The binder covers a helical surface of a DUF357 domain-containing protein from a Micrarchaeota archaeon, where aromatic and other nonpolar side chains lie among polar and charged ones. It is an antibody Fv, with residues numbered sequentially along each chain. Nothing here has been measured: all structures and all effects on binding are computed predictions.

Target: MQKSRAEKSLKKLYSRIDDSKSLGHHSRYPDVFNLAMQYAGDAAYYFKKEDYFSSFGCSDYAYGLLDALLILEGKKGDFPE

Starting design: VH: DVQLQESGPSLVKPSQTLSLTCSVTGDSIYLDQWSWIRKFPGNRLEYMGYVFLSWYSYYNPSLKSRISITRDTSKNQYYLDLNSVTTEDTATYYCANYYFDYWGQGTLVTVSA VL: DIVLTQSPATLSVTPGNSVSLSCRASQSVSNRLHWYQQKSHESPRLLIKAASERVSGIPSRFSGSGSGTDFTLSINSVETEDFGMYFCQQSNQLPYTFGGGTKLEIK

In silico complex, binder last:
């Protein structure tokens, strides 16, 4: 269901945030990391409002921003999901 | 029916640490960013920072070396610690959620010898 | 930091008249500009989010417009409960910043 998909996406995002932190991205790429955190905040906000479509969109976008940092550093394969 | 309420001392001496608690009811703090904002005499508002997750916080660079924002999800509370205060830190301190659509009532903290 | 400049600093108005409050950003904030009302001894109250989106429960006499760097809060037919401080705030870039405020007062 939409809620289940949005919840799964949020959990994936939170795991990717931990991955990005473990690599120091919050210090090396603060603008991109902070933007991802803003979208993570949006995703949580929409999830609580039961707008699961918007929640999923925001979490997926934030996930992509952090994935881009992994790609830039050649680390994408080290953190599958 | 989300409610935020600040608590802590109203008077702090210079050079001490200002410590405040925000208690949140009607919502879990686990998923969101939770902010502190202060209003100085003369109506100037300053965004201080937020806590998100147990390990990630953002701090306004103007306060970076002095500020800590932390949380305790089991108590549904988050906290402000501001070190080495001066009289210039006298302000009304507010807690607020991510979009600032919920604010605490504010607590005036006076820094005075 | 993004500087938000509000004008005028004080706006005196007779109830029933309409007013516009200005907020100008030092660089584009897209539509991530929000408006708050703060009355004496109260916490700020969110009126308009995302430049023009009125928050639920806010009277329709309040409206917002603009994007980028120039934003306007309009109050049609000001009522006595509308007097107080009005602040704009941007959430496009950290640190989030507030304007200096406009005081709306009875003429």
């Amino acid at each position: 269901m939409q809620k289940s998909r949005a919840e799964k996406s949020l959990k994936k995002l939170y795991s990717r945030i931990d991955d990005s932190k473990s690599l120091g991205h919050h210090s090396r790429y603060p603008d991109v990391f902070n933007l991802a955190m803003q979208y993570a905040g949006d995703a949580a906000y929409y999830f609580k409002k039961e707008d699961y479509f918007s929640s999923f969109g925001c979490s997926d976008y934030a996930y992509g921003l952090l994935d881009a940092l992994l790609i830039l550093e050649g680390k994408k394969g080290d953190f599958p999901e | 029916d989300v409610q935020l309420q600040e608590s802590g001392p109203s008077l702090v001496k210079p050079s001490q640490t200002l410590s405040l608690t925000c208690s949140v009811t009607g919502d879990s703090i686990y998923l969101d960013q939770w902010s502190w904002i202060r209003k100085f005499p003369g109506n100037r508002l300053e965004y201080m920072g937020y806590v998100f997750l147990s390990w990630y916080s953002y701090y306004n660079p103007s306060l970076k070396s002095r500020i800590s924002i932390t949380r305790d999800t089991s108590k549904n509370q988050y906290y402000l610690d501001l070190n080495s205060v001066t009289t210039e830190d006298t302000a009304t301190y507010y807690c607020a959620n991510y979009y600032f659509d919920y604010w605490g009532q504010g607590t005036l903290v006076t820094v005075s010898a | 930091d993004i500087v938000l400049t509000q004008s005028p600093a004080t706006l005196s108005v007779t109830p029933g008249n309409s007013v516009s409050l200005s907020c100008r950003a030092s660089q584009s904030v897209s539509n991530r500009l929000h408006w708050y009302q703060q009355k004496s001894h109260e916490s700020p109250r969110l009126l308009i989010k995302a430049a023009s989106e009125r928050v639920s429960g806010i009277p329709s006499r309040f409206s917002g417009s603009g994007s980028g760097t120039d934003f306007t809060l309009s109050i049609n037919s000001v009522e006595t409960e509308d007097f107080g401080m009005y602040f704009c705030q941007q959430s496009n870039q950290l640190p989030y910043t507030f304007g200096g405020g406009t005081k709306l007062e009875i003429k």

The starting design cannot be placed on the target with confidence. It is the running best at the outset, and each mutant is built on and compared with the running best of the moment.

What does heavy-chain D101E, in CDR-H3, do to the starting design?

Prediction: It ranks higher and becomes the running best. The antibody now takes up a defined position, with E101 forming a salt bridge to target K49 and both touching and hydrogen-bonding to target Y45. Glutamate carries the same charge as aspartate one carbon farther out, which probably lets it reach these partners.

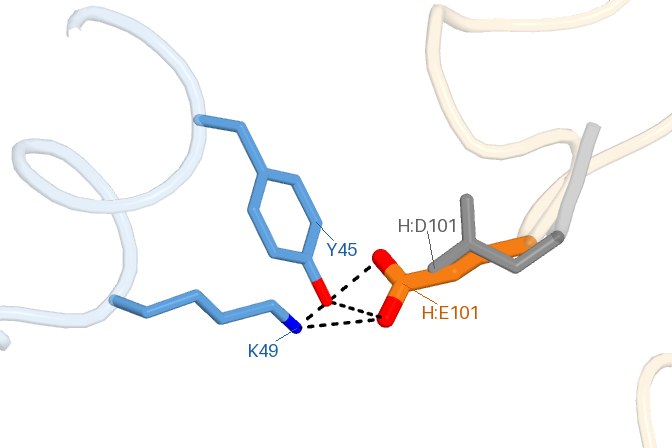
Heavy-chain D101E beside target Y45 and K49, with the old side chain in gray, the new one in orange and target residues in blue. The close-ups each come from a single predicted structure, whose polar contacts are dashed; the text counts only contacts that most of the models share.

How does heavy-chain Q33N, in CDR-H1, compare?

Prediction: It ranks about level, and the running best stands. Glutamine lies against target G41 and hydrogen-bonds to the backbone of target M37, whereas the shorter asparagine only grazes G41. Glutamine's contacts apparently add little.

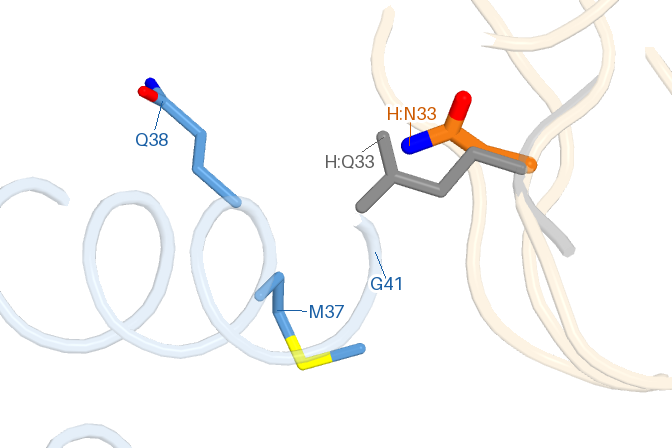
Heavy-chain Q33N with target M37, Q38 and G41.

What follows from heavy-chain S28F+W55F, in CDR-H1 and CDR-H2?

Prediction: A predicted loss, so neither change is kept. Beforehand, the S28 backbone hydrogen-bonds to target K48, and W55 spreads over target I17, K21 and F33. The mutant has no reliable placement. A smaller ring may cover that largely nonpolar patch less well, but the two changes cannot be judged separately.

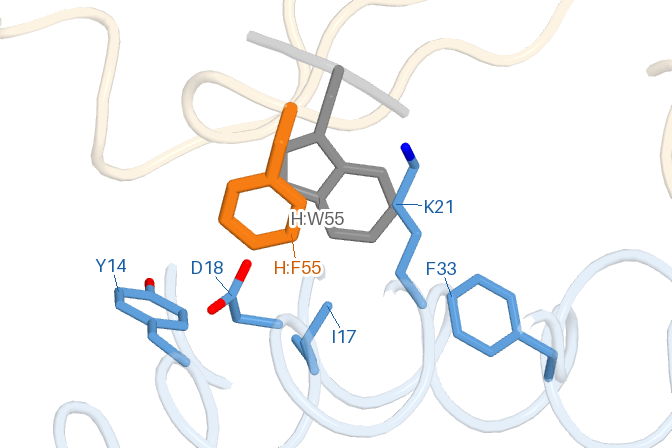
Heavy-chain W55F with target Y14, I17, D18, K21 and F33.

How does heavy-chain Q33R + light-chain L94A fare?

Prediction: The pair ranks higher, and both changes enter the running best. Arginine keeps the contact with target G41 and trades the hydrogen bond to the target M37 backbone for a salt bridge with target D42. In CDR-L3, alanine gives up leucine's contacts with target N34 and Q38. Nearby, heavy-chain F52 gains target G41 and heavy-chain W55 gains target M37. The new charge pair is a plausible cause, though this mutant alone cannot assign credit.

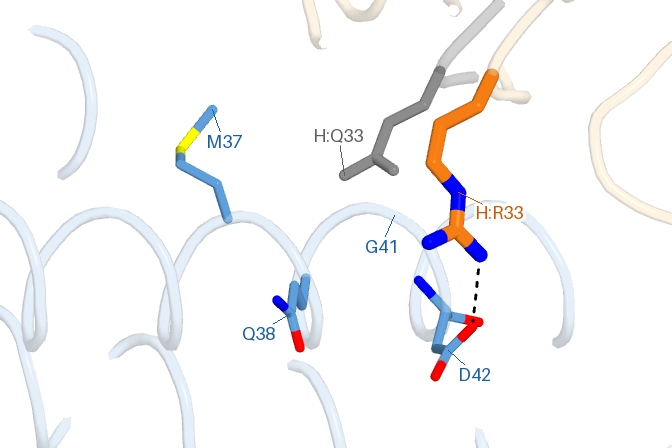
Heavy-chain Q33R with target M37, Q38, G41 and D42.

What is the effect of heavy-chain E101Q + light-chain K49S?

Prediction: The predicted loss is large, and the running best stays. Glutamine has glutamate's length but lacks the charge for a salt bridge with target K49. Serine replaces a light-chain framework lysine that rests against target Y45. The complex is no longer modelled with confidence, and either change could be responsible.

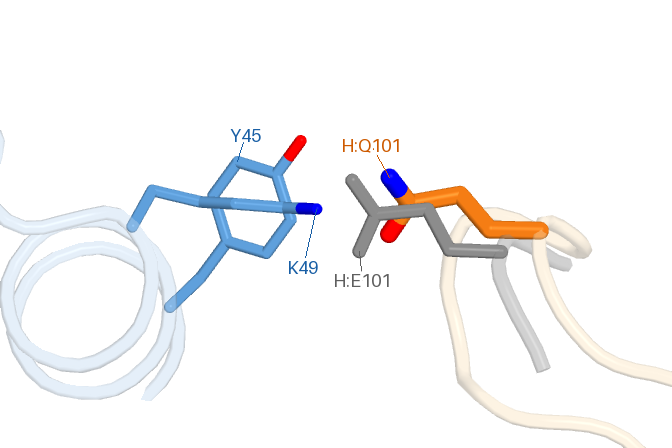
Heavy-chain E101Q with target Y45 and K49.

Where does heavy-chain N97A, in CDR-H3, rank?

Prediction: About even with the running best, which is retained. Asparagine only brushes target K48, and alanine makes no lasting contact, so there seems to be little at stake for the interface.

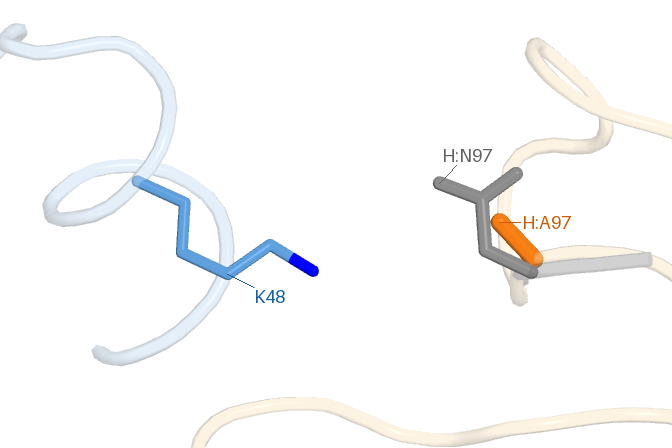
Heavy-chain N97A with target K48.

What happens with heavy-chain R33Y+L53I?

Prediction: This mutant ranks far lower and is set aside. The running best has R33 against target G41 and paired with target D42, and L53, in CDR-H2, against target Y14. The mutant cannot be positioned reliably. Tyrosine brings a bulky ring without a positive charge, and isoleucine branches closer to the backbone than leucine; either might disturb the fit.

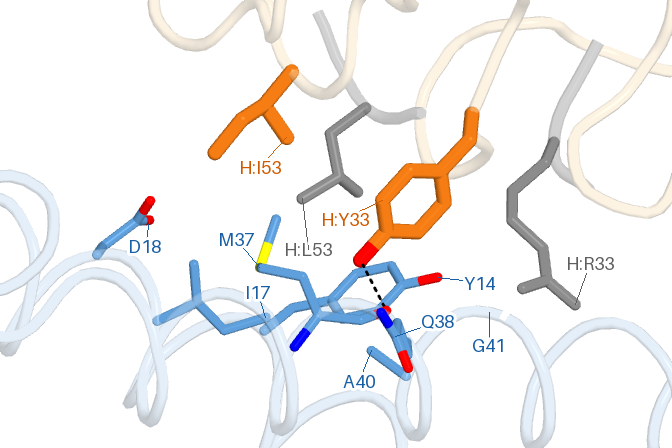
Heavy-chain R33Y+L53I with target Y14, I17, D18, M37, Q38, A40 and G41.

What does heavy-chain R33L do?

Prediction: It ranks lower and is not kept. Leucine still covers target G41 but cannot form the salt bridge with target D42. Other contacts shift too: heavy-chain L31 and F52 gain target Y14, while heavy-chain E101 loses its hydrogen bond to target Y45. Nonpolar contact alone does not appear to replace what arginine offers.

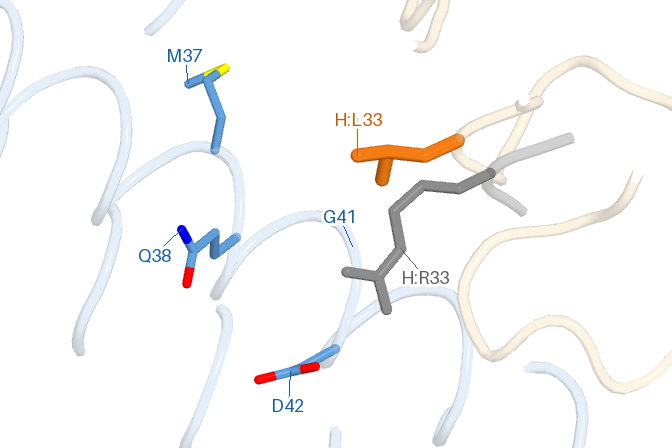
Heavy-chain R33L with target M37, Q38, G41 and D42.

And heavy-chain R33G?

Prediction: The result is a predicted loss, leaving arginine in the running best. With no side chain, position 33 loses its hold on both target G41 and D42. Heavy-chain Y98 picks up a hydrogen bond to the backbone of target Q38, which seems not to compensate.

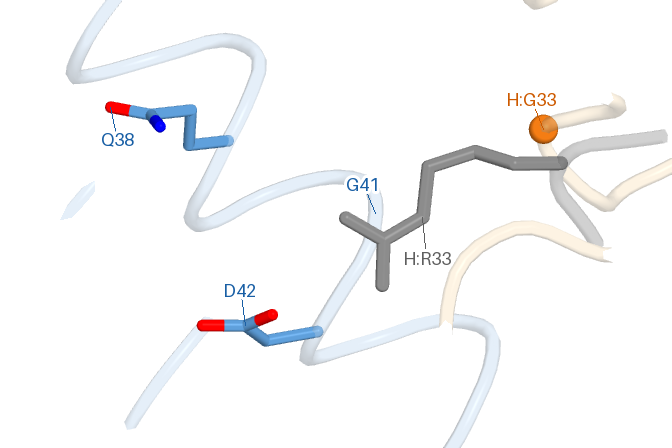
Heavy-chain R33G with target Q38, G41 and D42.

How does heavy-chain W34D, in CDR-H1, affect the design?

Prediction: The mutant ranks lower and is dropped. Tryptophan has only a glancing contact with target K48, and aspartate forms no persistent contact, despite its complementary charge. Next door, heavy-chain R33 loses its contact with target G41 and its salt bridge to target D42. The tryptophan may therefore act indirectly, supporting the loop that presents the arginine.

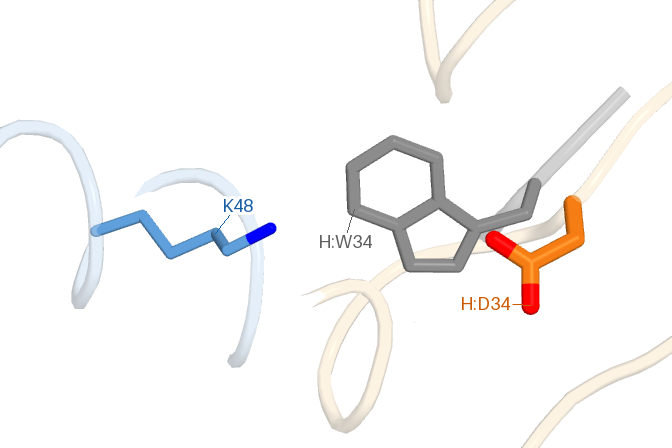
Heavy-chain W34D with target K48.

What comes of heavy-chain Y56L, in CDR-H2?

Prediction: A large predicted loss, so tyrosine stays. Y56 lies against target F33 and M37 and hydrogen-bonds to target N34; with leucine, the antibody's position becomes uncertain. Leucine is nonpolar but has neither the flat ring nor the hydroxyl, and this mixed patch probably suits a side chain with both.

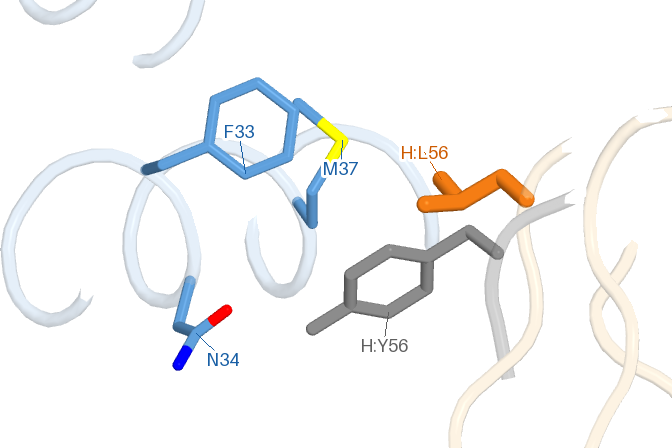
Heavy-chain Y56L with target F33, N34 and M37.

How does heavy-chain E101S compare with the running best?

Prediction: It ranks far lower and is not carried forward. Glutamate engages target Y45 and K49, while the mutant with short, neutral serine has no dependable placement. Taken with the starting aspartate, this suggests that the position needs reach, and probably negative charge as well.

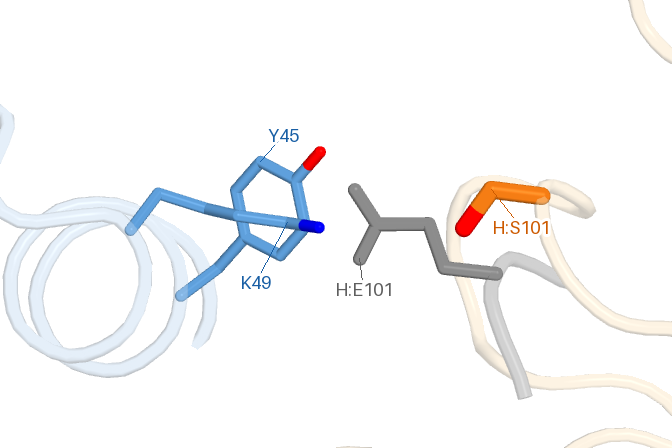
Heavy-chain E101S with target Y45 and K49.

What does light-chain A94L, a return to the starting residue, do?

Prediction: A predicted gain makes this the running best. Neither alanine nor the restored leucine touches the target consistently, so direct contact does not explain it. Elsewhere, heavy-chain L31 and F52 meet target Y14 in place of heavy-chain Y30, and the heavy-chain S28 backbone bonds to target K48. The design now differs from the D101E mutant only by heavy-chain Q33R, so the earlier pair's gain can be credited to arginine.

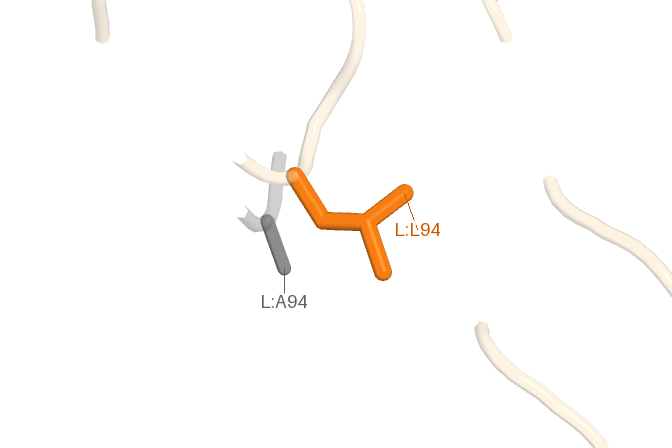
Light-chain A94L, with no target residue close enough to be drawn.

What is the outcome of heavy-chain R33N+Y99K?

Prediction: The pair ranks far lower, and the running best holds. By now R33 hydrogen-bonds to the backbone of target Q38 and G41 as well as pairing with target D42; asparagine just skims G41. In CDR-H3, lysine keeps tyrosine's contact with target Y45 and replaces its hydrogen bond to D42 with a salt bridge. A positive charge supplied from position 99 does not rescue this mutant, though the cost of each change is unknown.

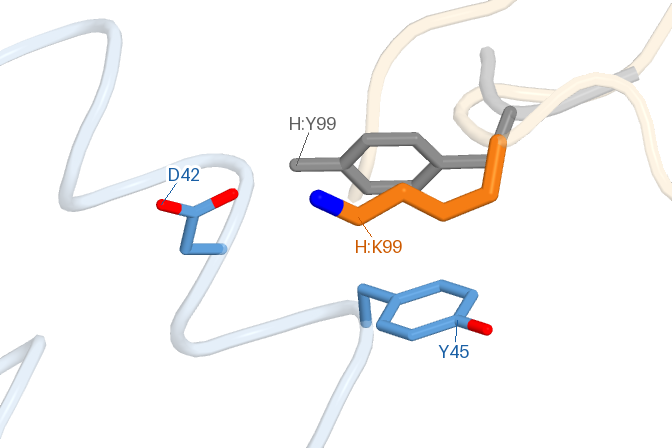
Heavy-chain Y99K with target D42 and Y45.

Where does heavy-chain Y99P leave the design?

Prediction: It brings a large predicted loss and is discarded. Proline still touches target Y45, but the hydrogen bond to target D42 disappears, as does the contact between heavy-chain F52 and target Y14. Losing the ring and hydroxyl may be the cause, and proline's rigid backbone could also reshape CDR-H3.

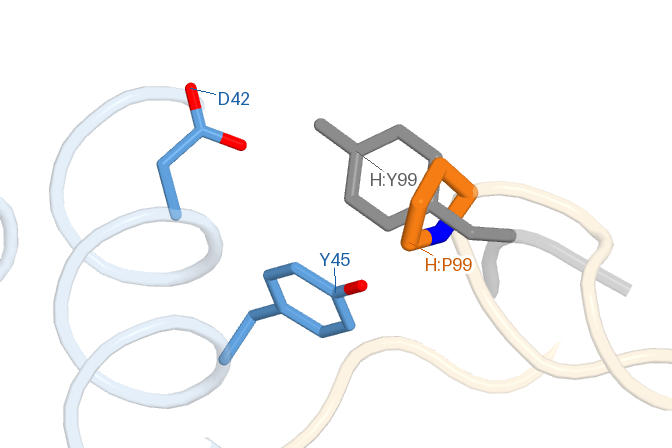
Heavy-chain Y99P with target D42 and Y45.

How does heavy-chain S28R fare?

Prediction: The ranking is essentially unchanged, and serine remains. The backbone hydrogen bond to target K48 gives way to a marginal contact with the same lysine. That bond appears dispensable, and arginine finds no acidic partner on the target.

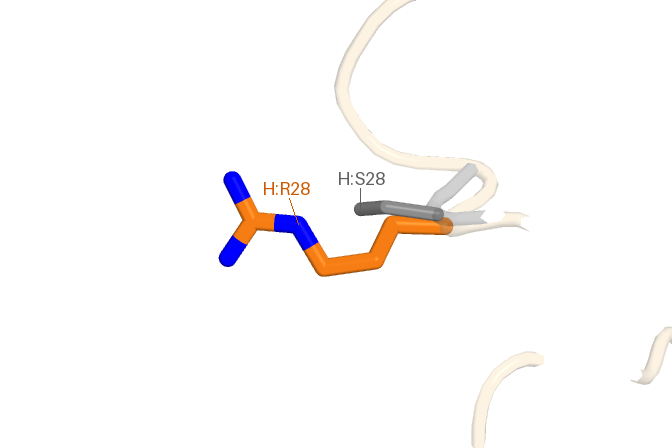
Heavy-chain S28R, with no target residue close enough to be drawn.

What results from heavy-chain S28T+R33A?

Prediction: This mutant ranks far lower, and neither change is adopted. Threonine preserves the backbone hydrogen bond to target K48, while alanine loses all of arginine's contacts with target Q38, G41 and D42. Heavy-chain F52 also leaves G41. R33A is the likelier cause, given the other replacements of this arginine, but it is not tested alone.

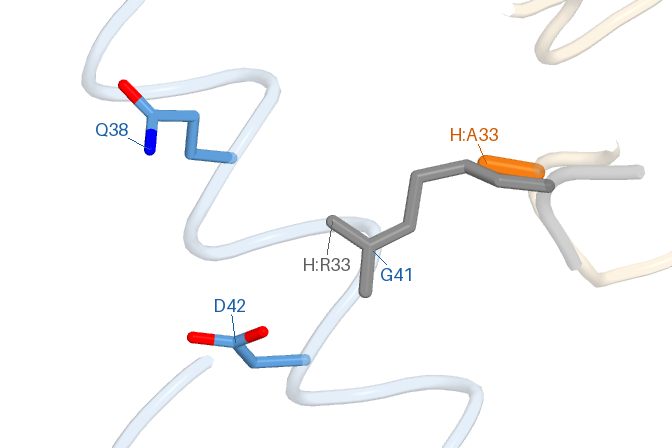
Heavy-chain R33A with target Q38, G41 and D42.

What does heavy-chain D32L, in CDR-H1, do?

Prediction: It ranks higher and becomes the running best. Aspartate forms a salt bridge with target K48, whereas leucine nestles against target A44, Y45 and K48. The backbone hydrogen bond from heavy-chain S28 to K48 is also lost. A methyl group, an aromatic ring and a lysine's hydrocarbon stem make a nonpolar surface, and covering it is probably worth more than the charge pair.

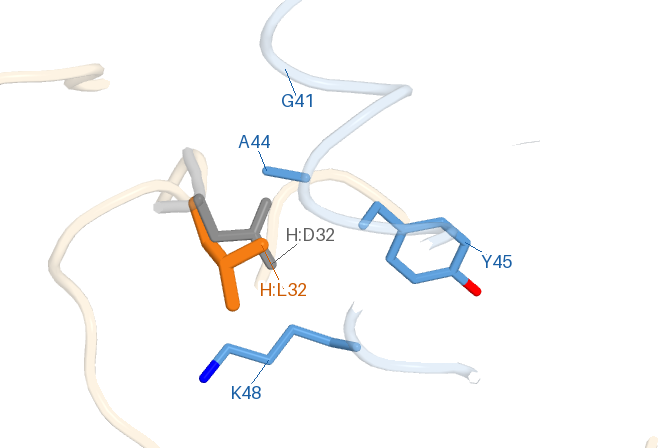
Heavy-chain D32L with target G41, A44, Y45 and K48.

The overall best carries heavy-chain D32L+Q33R+D101E, with the light chain back at its starting sequence. It ranks far higher than the starting design, and its interface is predicted with confidence.

Final design: VH: DVQLQESGPSLVKPSQTLSLTCSVTGDSIYLLRWSWIRKFPGNRLEYMGYVFLSWYSYYNPSLKSRISITRDTSKNQYYLDLNSVTTEDTATYYCANYYFEYWGQGTLVTVSA VL: DIVLTQSPATLSVTPGNSVSLSCRASQSVSNRLHWYQQKSHESPRLLIKAASERVSGIPSRFSGSGSGTDFTLSINSVETEDFGMYFCQQSNQLPYTFGGGTKLEIK

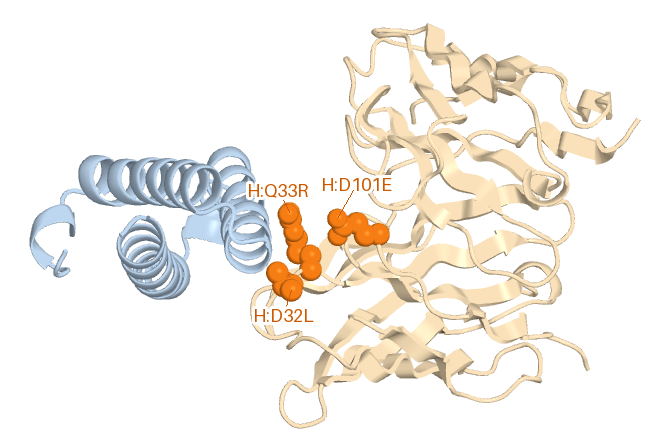
The whole final complex, with the target in pale blue, the binder in pale orange and the side chains that differ from the start as orange spheres.

For this target, the predictions favor an interface carried by the three heavy-chain loops, with two long charged side chains. Glutamate at heavy-chain 101 reaches target Y45 and K49. Arginine at heavy-chain 33 lies across target G41, hydrogen-bonds to target Q38 and pairs with target D42. Heavy-chain 32 does better with leucine against target A44, Y45 and K48 than with an acid, and in the final design K48 still has a salt bridge, to heavy-chain D27.

Tyrosine is favored at heavy-chain 56, by target H26, F33, N34 and M37, and at heavy-chain 99, by target D42 and Y45, where in each case it supplies both surface contact and a hydrogen bond. Heavy-chain L31, F52, L53 and W55 cover the largely nonpolar area around target Y14, I17, F33 and M37, although none is tested by a single change. Heavy-chain W34 and light-chain L94 are worth keeping despite little direct contact, while heavy-chain S28R and N97A make little difference.

The predictions argue against shortening or neutralizing heavy-chain E101, replacing heavy-chain R33 with an uncharged residue, and putting aspartate at heavy-chain 34, leucine at heavy-chain 56 or proline at heavy-chain 99.